# Substitutions in a nanobody directed at a DUF4219 domain-containing protein

The target was a DUF4219 domain-containing protein from *Austropuccinia psidii* MF-1.

Target sequence: MPEKPLLNNTSHIPILDGHNYTLWSIMMDVELSARGLREFCHSDTPLSSDPSKLIEWNQDNIEVVQLILSRLHQEIIISIVDRLTVKSAKALWAKITIKFAFQTVTNRGRTWVHW

Starting nanobody, numbered sequentially rather than by an antibody scheme: QVQLQESGGGLVQAGGSLRLSCAASGNDISNYIMGWYRQAPGKERELVASIGRRGATNYADSVKGRFTISRDNAKNTVYLQMNSLKPEDTAVYYCAADLRPSYFRLSDEFSEYAYWGQGTQVTVSS

All structures, and every gain, loss or absence of change in binding, were computed rather than measured.

## R54W/R105Y

Predicted affinity after R54W/R105Y was essentially unchanged, and the starting design remained the incumbent. In CDR2, R54 had formed salt bridges with target D60 and E63. Tryptophan instead lay against target K4, E56, Q59 and E63 and hydrogen-bonded to D60, which may have compensated for the lost charge. CDR3 position 105 stayed peripheral.

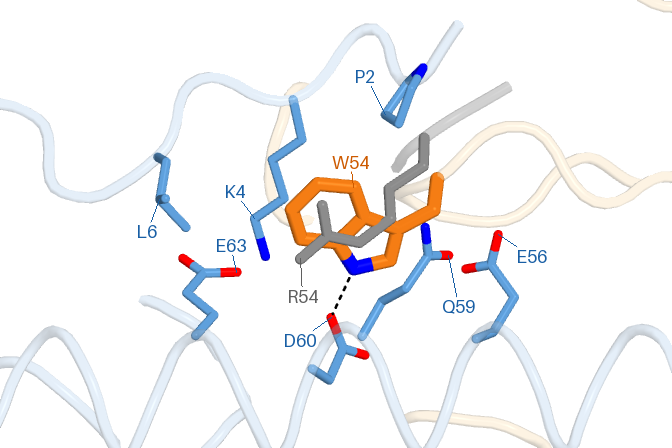
R54W near target E56, Q59, D60 and E63, with the old side chain gray, the new one orange and target residues blue. Dashes in these pictures mark polar contacts in a single prediction; only those that persist from model to model count as bonds in the text.

## R53Y

Computed against the incumbent, R53Y was unfavorable for binding and was discarded. R53 in CDR2 had paired with target D60 and E63, carboxylates whose charge tyrosine cannot balance. The variant could not be placed reliably, leaving its contacts unknown.

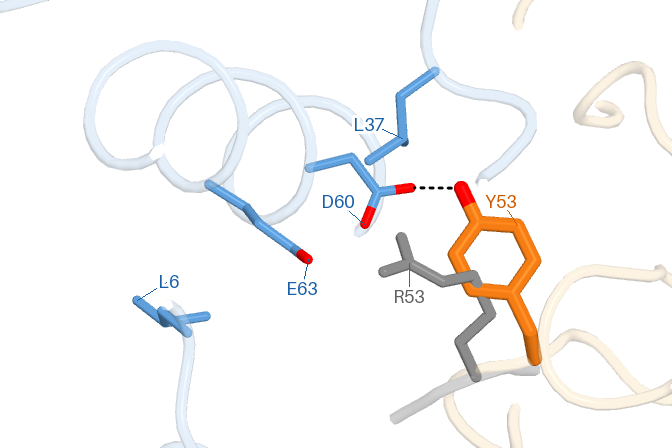
R53Y with target L37, D60 and E63.

## S30R/R105K

The S30R/R105K variant appeared to have higher predicted affinity and became the incumbent. R30 in CDR1 brushed target L6, where serine had made no stable contact, while K105, like the arginine before it, grazed target L47 and S48. Binder S102 newly met target K53. These marginal changes did not clearly explain the gain.

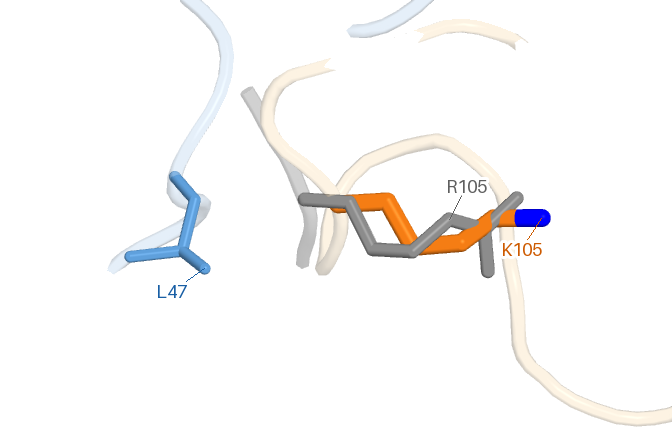
R105K beside target L47.

## S102P/D108G

The S102P/D108G variant was predicted to bind far less tightly and was dropped. Both original CDR3 residues had engaged target K53, S102 by packing and D108 through a salt bridge. No dependable complex emerged; the lost charge or altered loop flexibility could have been responsible.

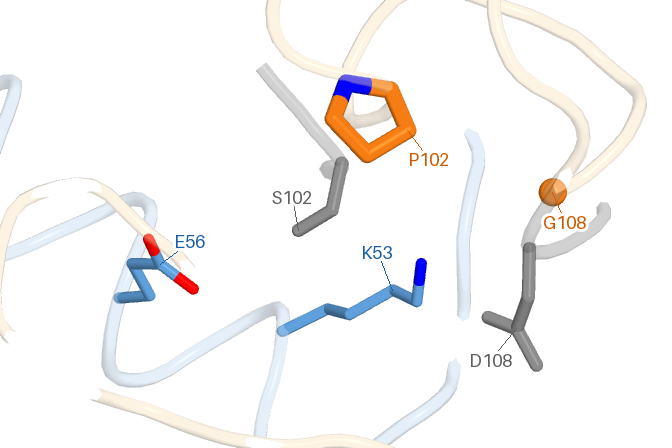
S102P/D108G with target K53 and E56.

## N31F/R100P

Predicted affinity fell sharply after N31F/R100P, which was not retained. N31 in CDR1 had rested against target R35, and R100 in CDR3 had paired with target E39. Proline cannot form that salt bridge and constrains the backbone, but the binding mode was uncertain and neither substitution was tested alone.

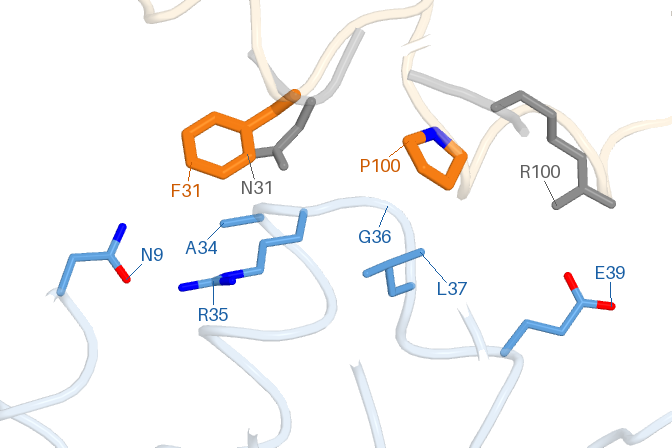
N31F/R100P laid onto the earlier design's pose, near target R35 and E39.

## R30S/S102N/Y103F/D108L

The computed effect of R30S/S102N/Y103F/D108L on binding was strongly negative, and the incumbent stood. Besides reversing S30R and altering S102, the set removed the D108 charge facing target K53 and the Y103 hydroxyl suited to bonding with target D60. Without a trustworthy structure, the loss could not be apportioned.

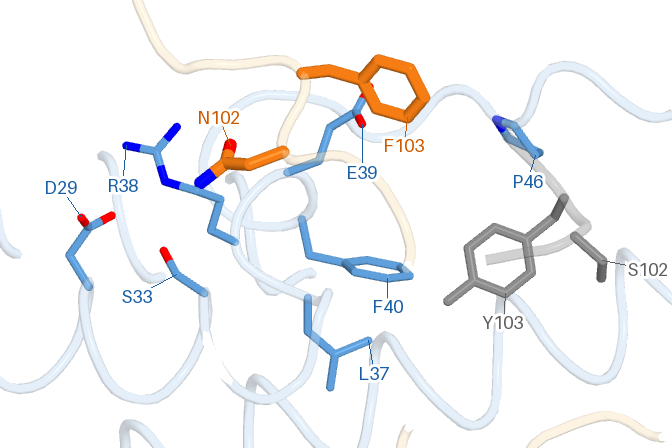
Y103F and S102N laid onto the earlier design's pose, with target L37, E39, F40 and P46.

## R53N/R100H

The modelled affinity of R53N/R100H was much lower, and the variant was set aside. Its placement was unresolved. The arginines had bridged to target D60 and E63 (R53) and E39 (R100), and shorter, largely neutral side chains would probably serve those acids poorly.

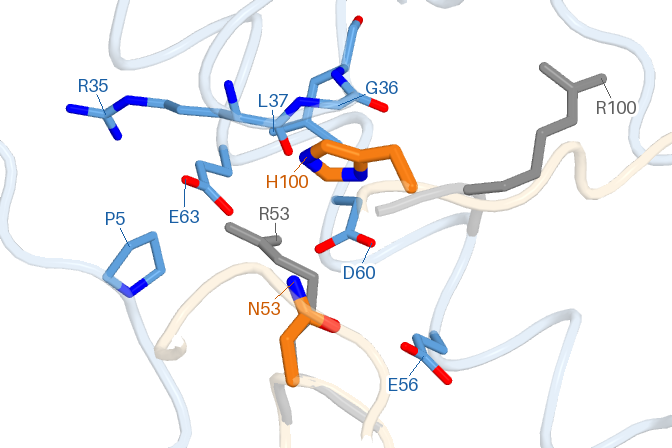
R53N/R100H laid onto the earlier design's pose, with target L37, D60 and E63.

## N31T

N31T was expected to bind less tightly than the incumbent and was rejected. Threonine touched target R35 just as asparagine had, so the contacts did not account for the decline.

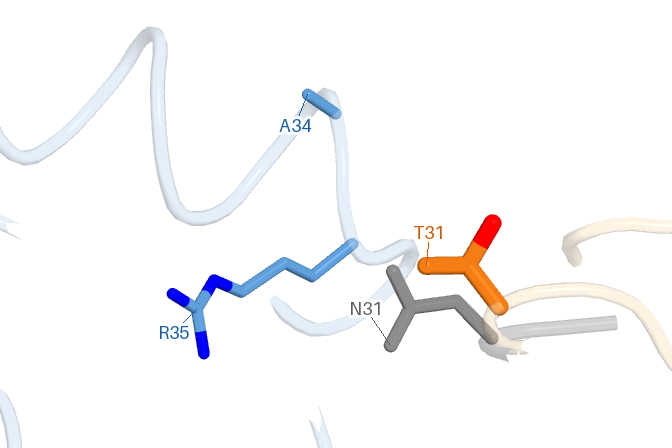
N31T beside target A34 and R35.

## I51L/R54K/F104Q/D108W

After I51L/R54K/F104Q/D108W, predicted affinity was greatly reduced, and the set was abandoned without a reliable structure. I51 had made no stable contact, and R54K preserved charge. F104, however, had nestled against target E39, F40, P46 and W57, a largely nonpolar patch ill suited to glutamine, and D108W removed the partner of target K53. Any of the four may have contributed.

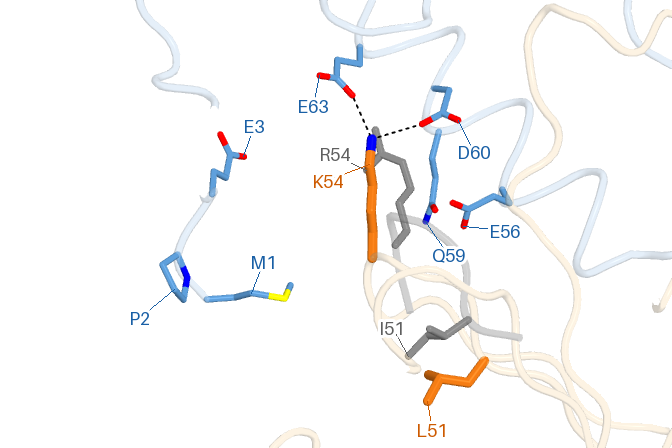
R54K and I51L with target E56, Q59, D60 and E63.

## N31Y/I33T/E112P/Y113D

The computed outcome of N31Y/I33T/E112P/Y113D was positive for binding, and all four substitutions were carried forward. Only position 31 touched the target, where a tyrosine ring could offer R35 a broader surface than asparagine. Binder R53 gained a hydrogen bond to the target R35 backbone and contact with L37, while Y103 and F104 lost contact with target K53 and P46, respectively. No single substitution could be credited.

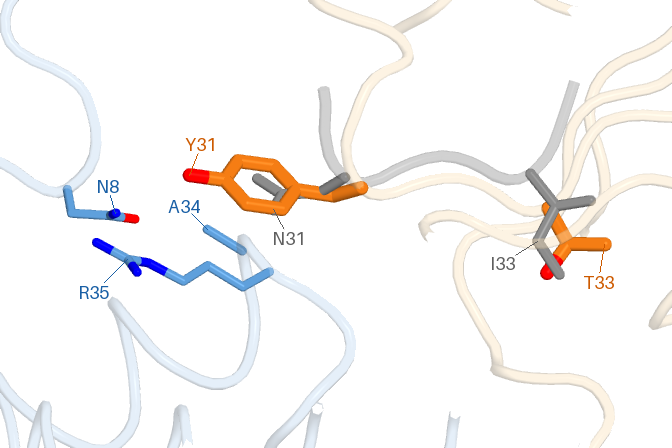
N31Y and I33T with target N8, A34 and R35.

## R30D

R30D showed about the same predicted affinity as the incumbent and was not adopted. R30 by then had no stable contact, and aspartate only skimmed target K4. Tolerance of a charge reversal suggested that this position contributed little.

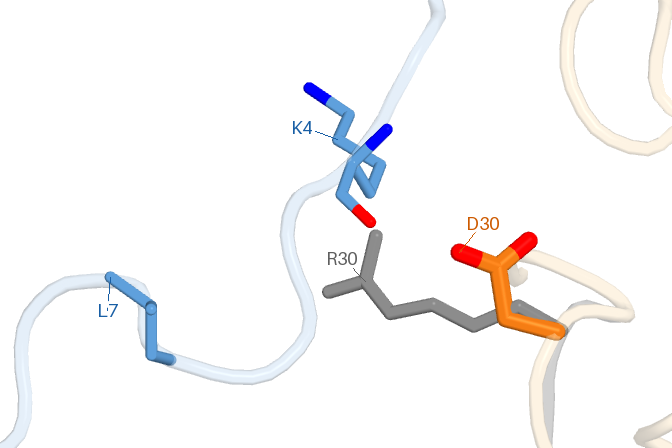
R30D near target K4 and L7.

## Y31F/Y103F

Y31F/Y103F was predicted to bind far more weakly, so both tyrosines were kept. F31 still met target R35, and F103 still lay against target F40, E56, W57 and D60, but its hydrogen bond to D60 was gone. Binder R53 also lost its bond to the target R35 backbone. The missing hydroxyl at 103 was a plausible cause, although it was never removed alone.

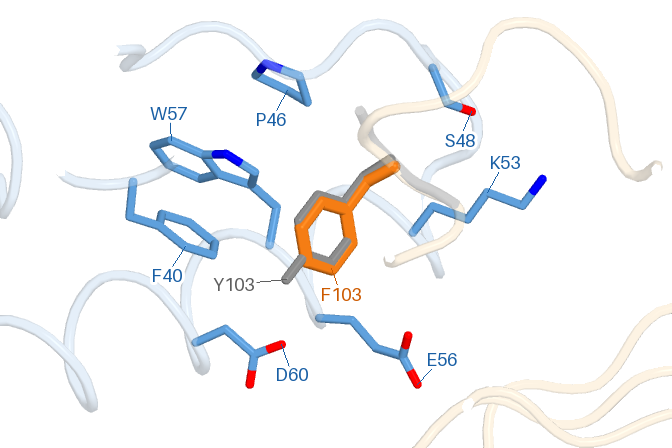
Y103F among target F40, E56, W57 and D60.

## Y103L

Predicted affinity dropped steeply after Y103L, which was discarded. Leucine kept the backbone hydrogen bond to target L47 and the contact with W57, but exchanged target F40, E56 and D60 for P46, S48, K53 and L54. Shorter and nonpolar, it apparently could neither fill the tyrosine's site nor bond to D60.

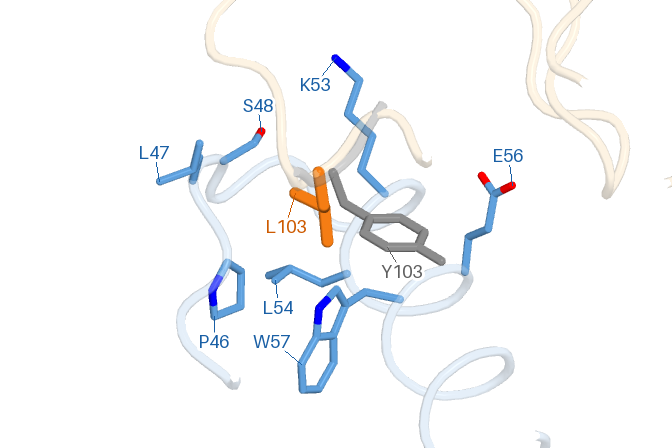
Y103L among target P46, L47, K53, L54 and W57.

## R54Q/Y103R

Computed against the incumbent, R54Q/Y103R was highly detrimental to binding and was not kept. Glutamine removed the charge facing target D60 and E63, while arginine replaced a ring seated against target F40 and W57. No credible pose was obtained, but because an earlier variant had tolerated losing R54, position 103 seemed the likelier cause.

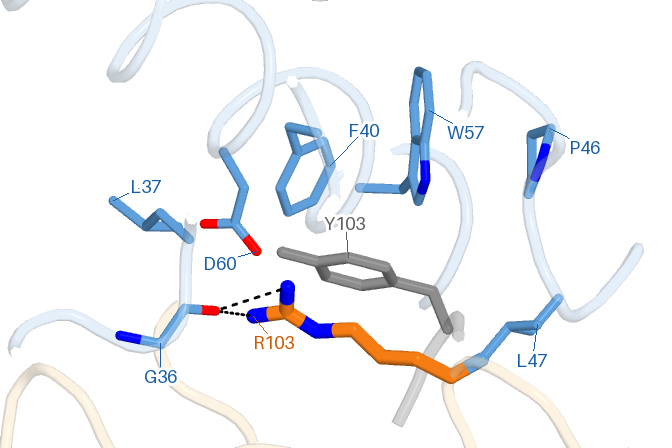
Y103R with target F40, W57 and D60.

## G52R

G52R had higher predicted affinity and became the incumbent. This CDR2 glycine had only grazed target E56. Arginine formed a salt bridge with it, hydrogen-bonded to target S52 and lay against target K53, evidently gaining more than the nearby like charge cost. Binder Y103 regained target K53 and a backbone bond to S48, and F104 regained target P46, although binder R53 and A56 lost contacts.

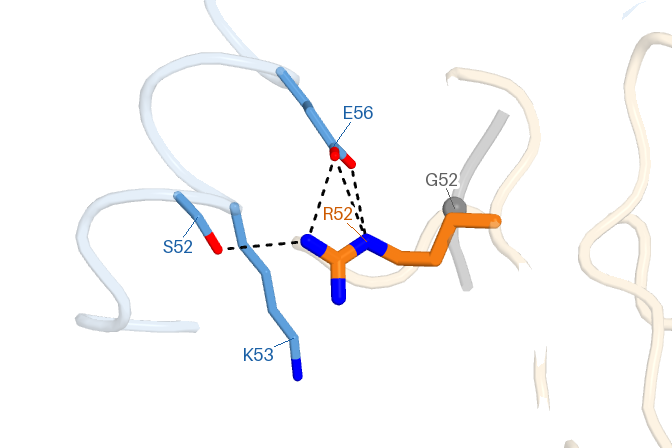
G52R with target S52, K53 and E56.

## R53F

The R53F variant was predicted to bind much less tightly and was rejected. R53 now only skirted target R35, L37 and D60, so direct contacts explained little. Phenylalanine lay against target D60; as with tyrosine earlier, replacing a positive charge with a ring beside this acid may have been costly.

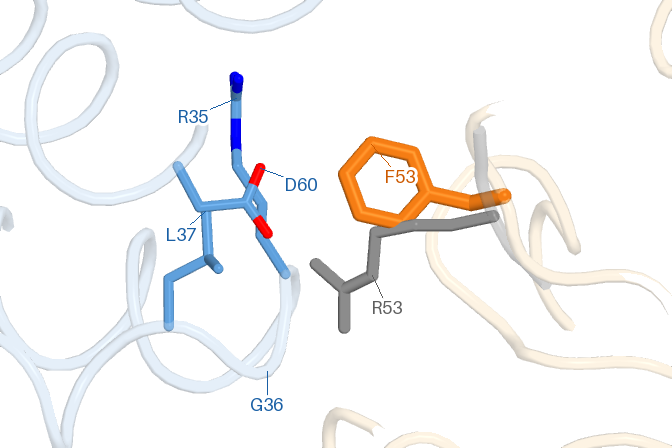
R53F with target R35, L37 and D60.

## R52K

Predicted affinity was greatly reduced after R52K, and arginine was retained. Lysine preserved the salt bridge with target E56 but lost the hydrogen bond to target S52 and the contact with K53. Binder S102 gained a bond to target E56, while Y103 lost its backbone bond to target S48. Charge alone seemed insufficient, perhaps because arginine's broad guanidinium group can serve several partners.

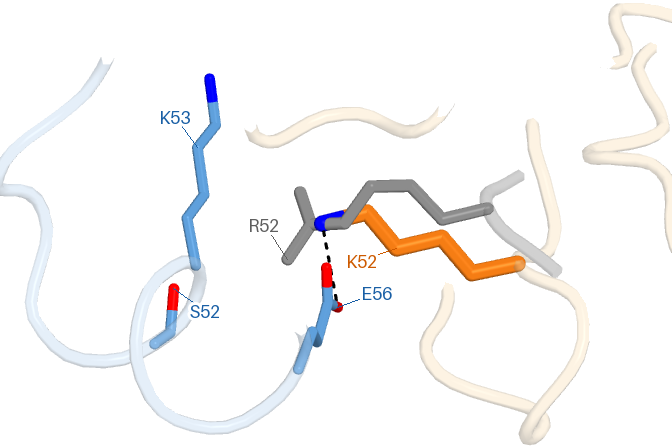
R52K with target S52, K53 and E56.

## The final design

The best design overall carried S30R/N31Y/I33T/G52R/R105K/E112P/Y113D. Its interface was modelled with confidence, and its predicted binding was far better than that of the starting nanobody.

Final sequence: QVQLQESGGGLVQAGGSLRLSCAASGNDIRYYTMGWYRQAPGKERELVASIRRRGATNYADSVKGRFTISRDNAKNTVYLQMNSLKPEDTAVYYCAADLRPSYFKLSDEFSPDAYWGQGTQVTVSS

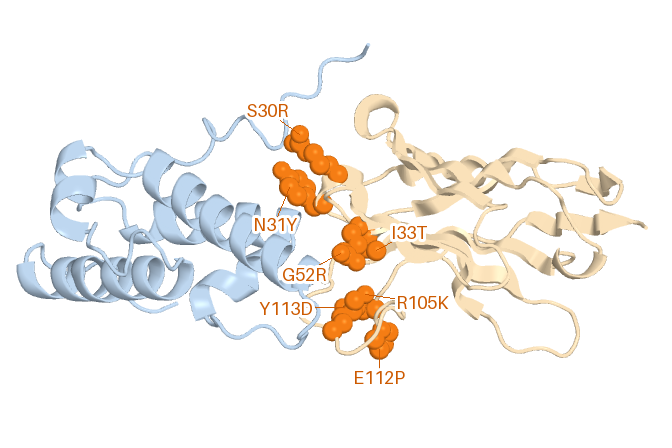
The final complex, with the target pale blue, the binder pale orange and side chains that differ from the start as orange spheres.

## What the predictions favored

The predictions favored an aromatic CDR3 core surrounded by complementary charges. Binder position 103 called for tyrosine, with its ring against target F40 and W57, its hydroxyl available to D60 and its backbone bonded to L47 and S48. Beside it, F104 covered target F40, P46 and W57. Binder R100 and D108 paired with target E39 and K53, respectively, although these two and F104 were altered only in combinations.

In CDR2, arginine was preferred at 52, reaching target S52 and E56, and at 53, near target D60. Binder R54 bridged to target D60 and E63, though tryptophan was tolerated there alongside R105Y. In CDR1, tyrosine at 31 suited target R35 as part of a combined change, whereas position 30 appeared permissive.

The predictions argued against lysine at binder position 52, aromatic residues at 53, threonine at 31 and leucine at 103. Every combination that replaced Y103, R100, F104 or D108 also fared far worse.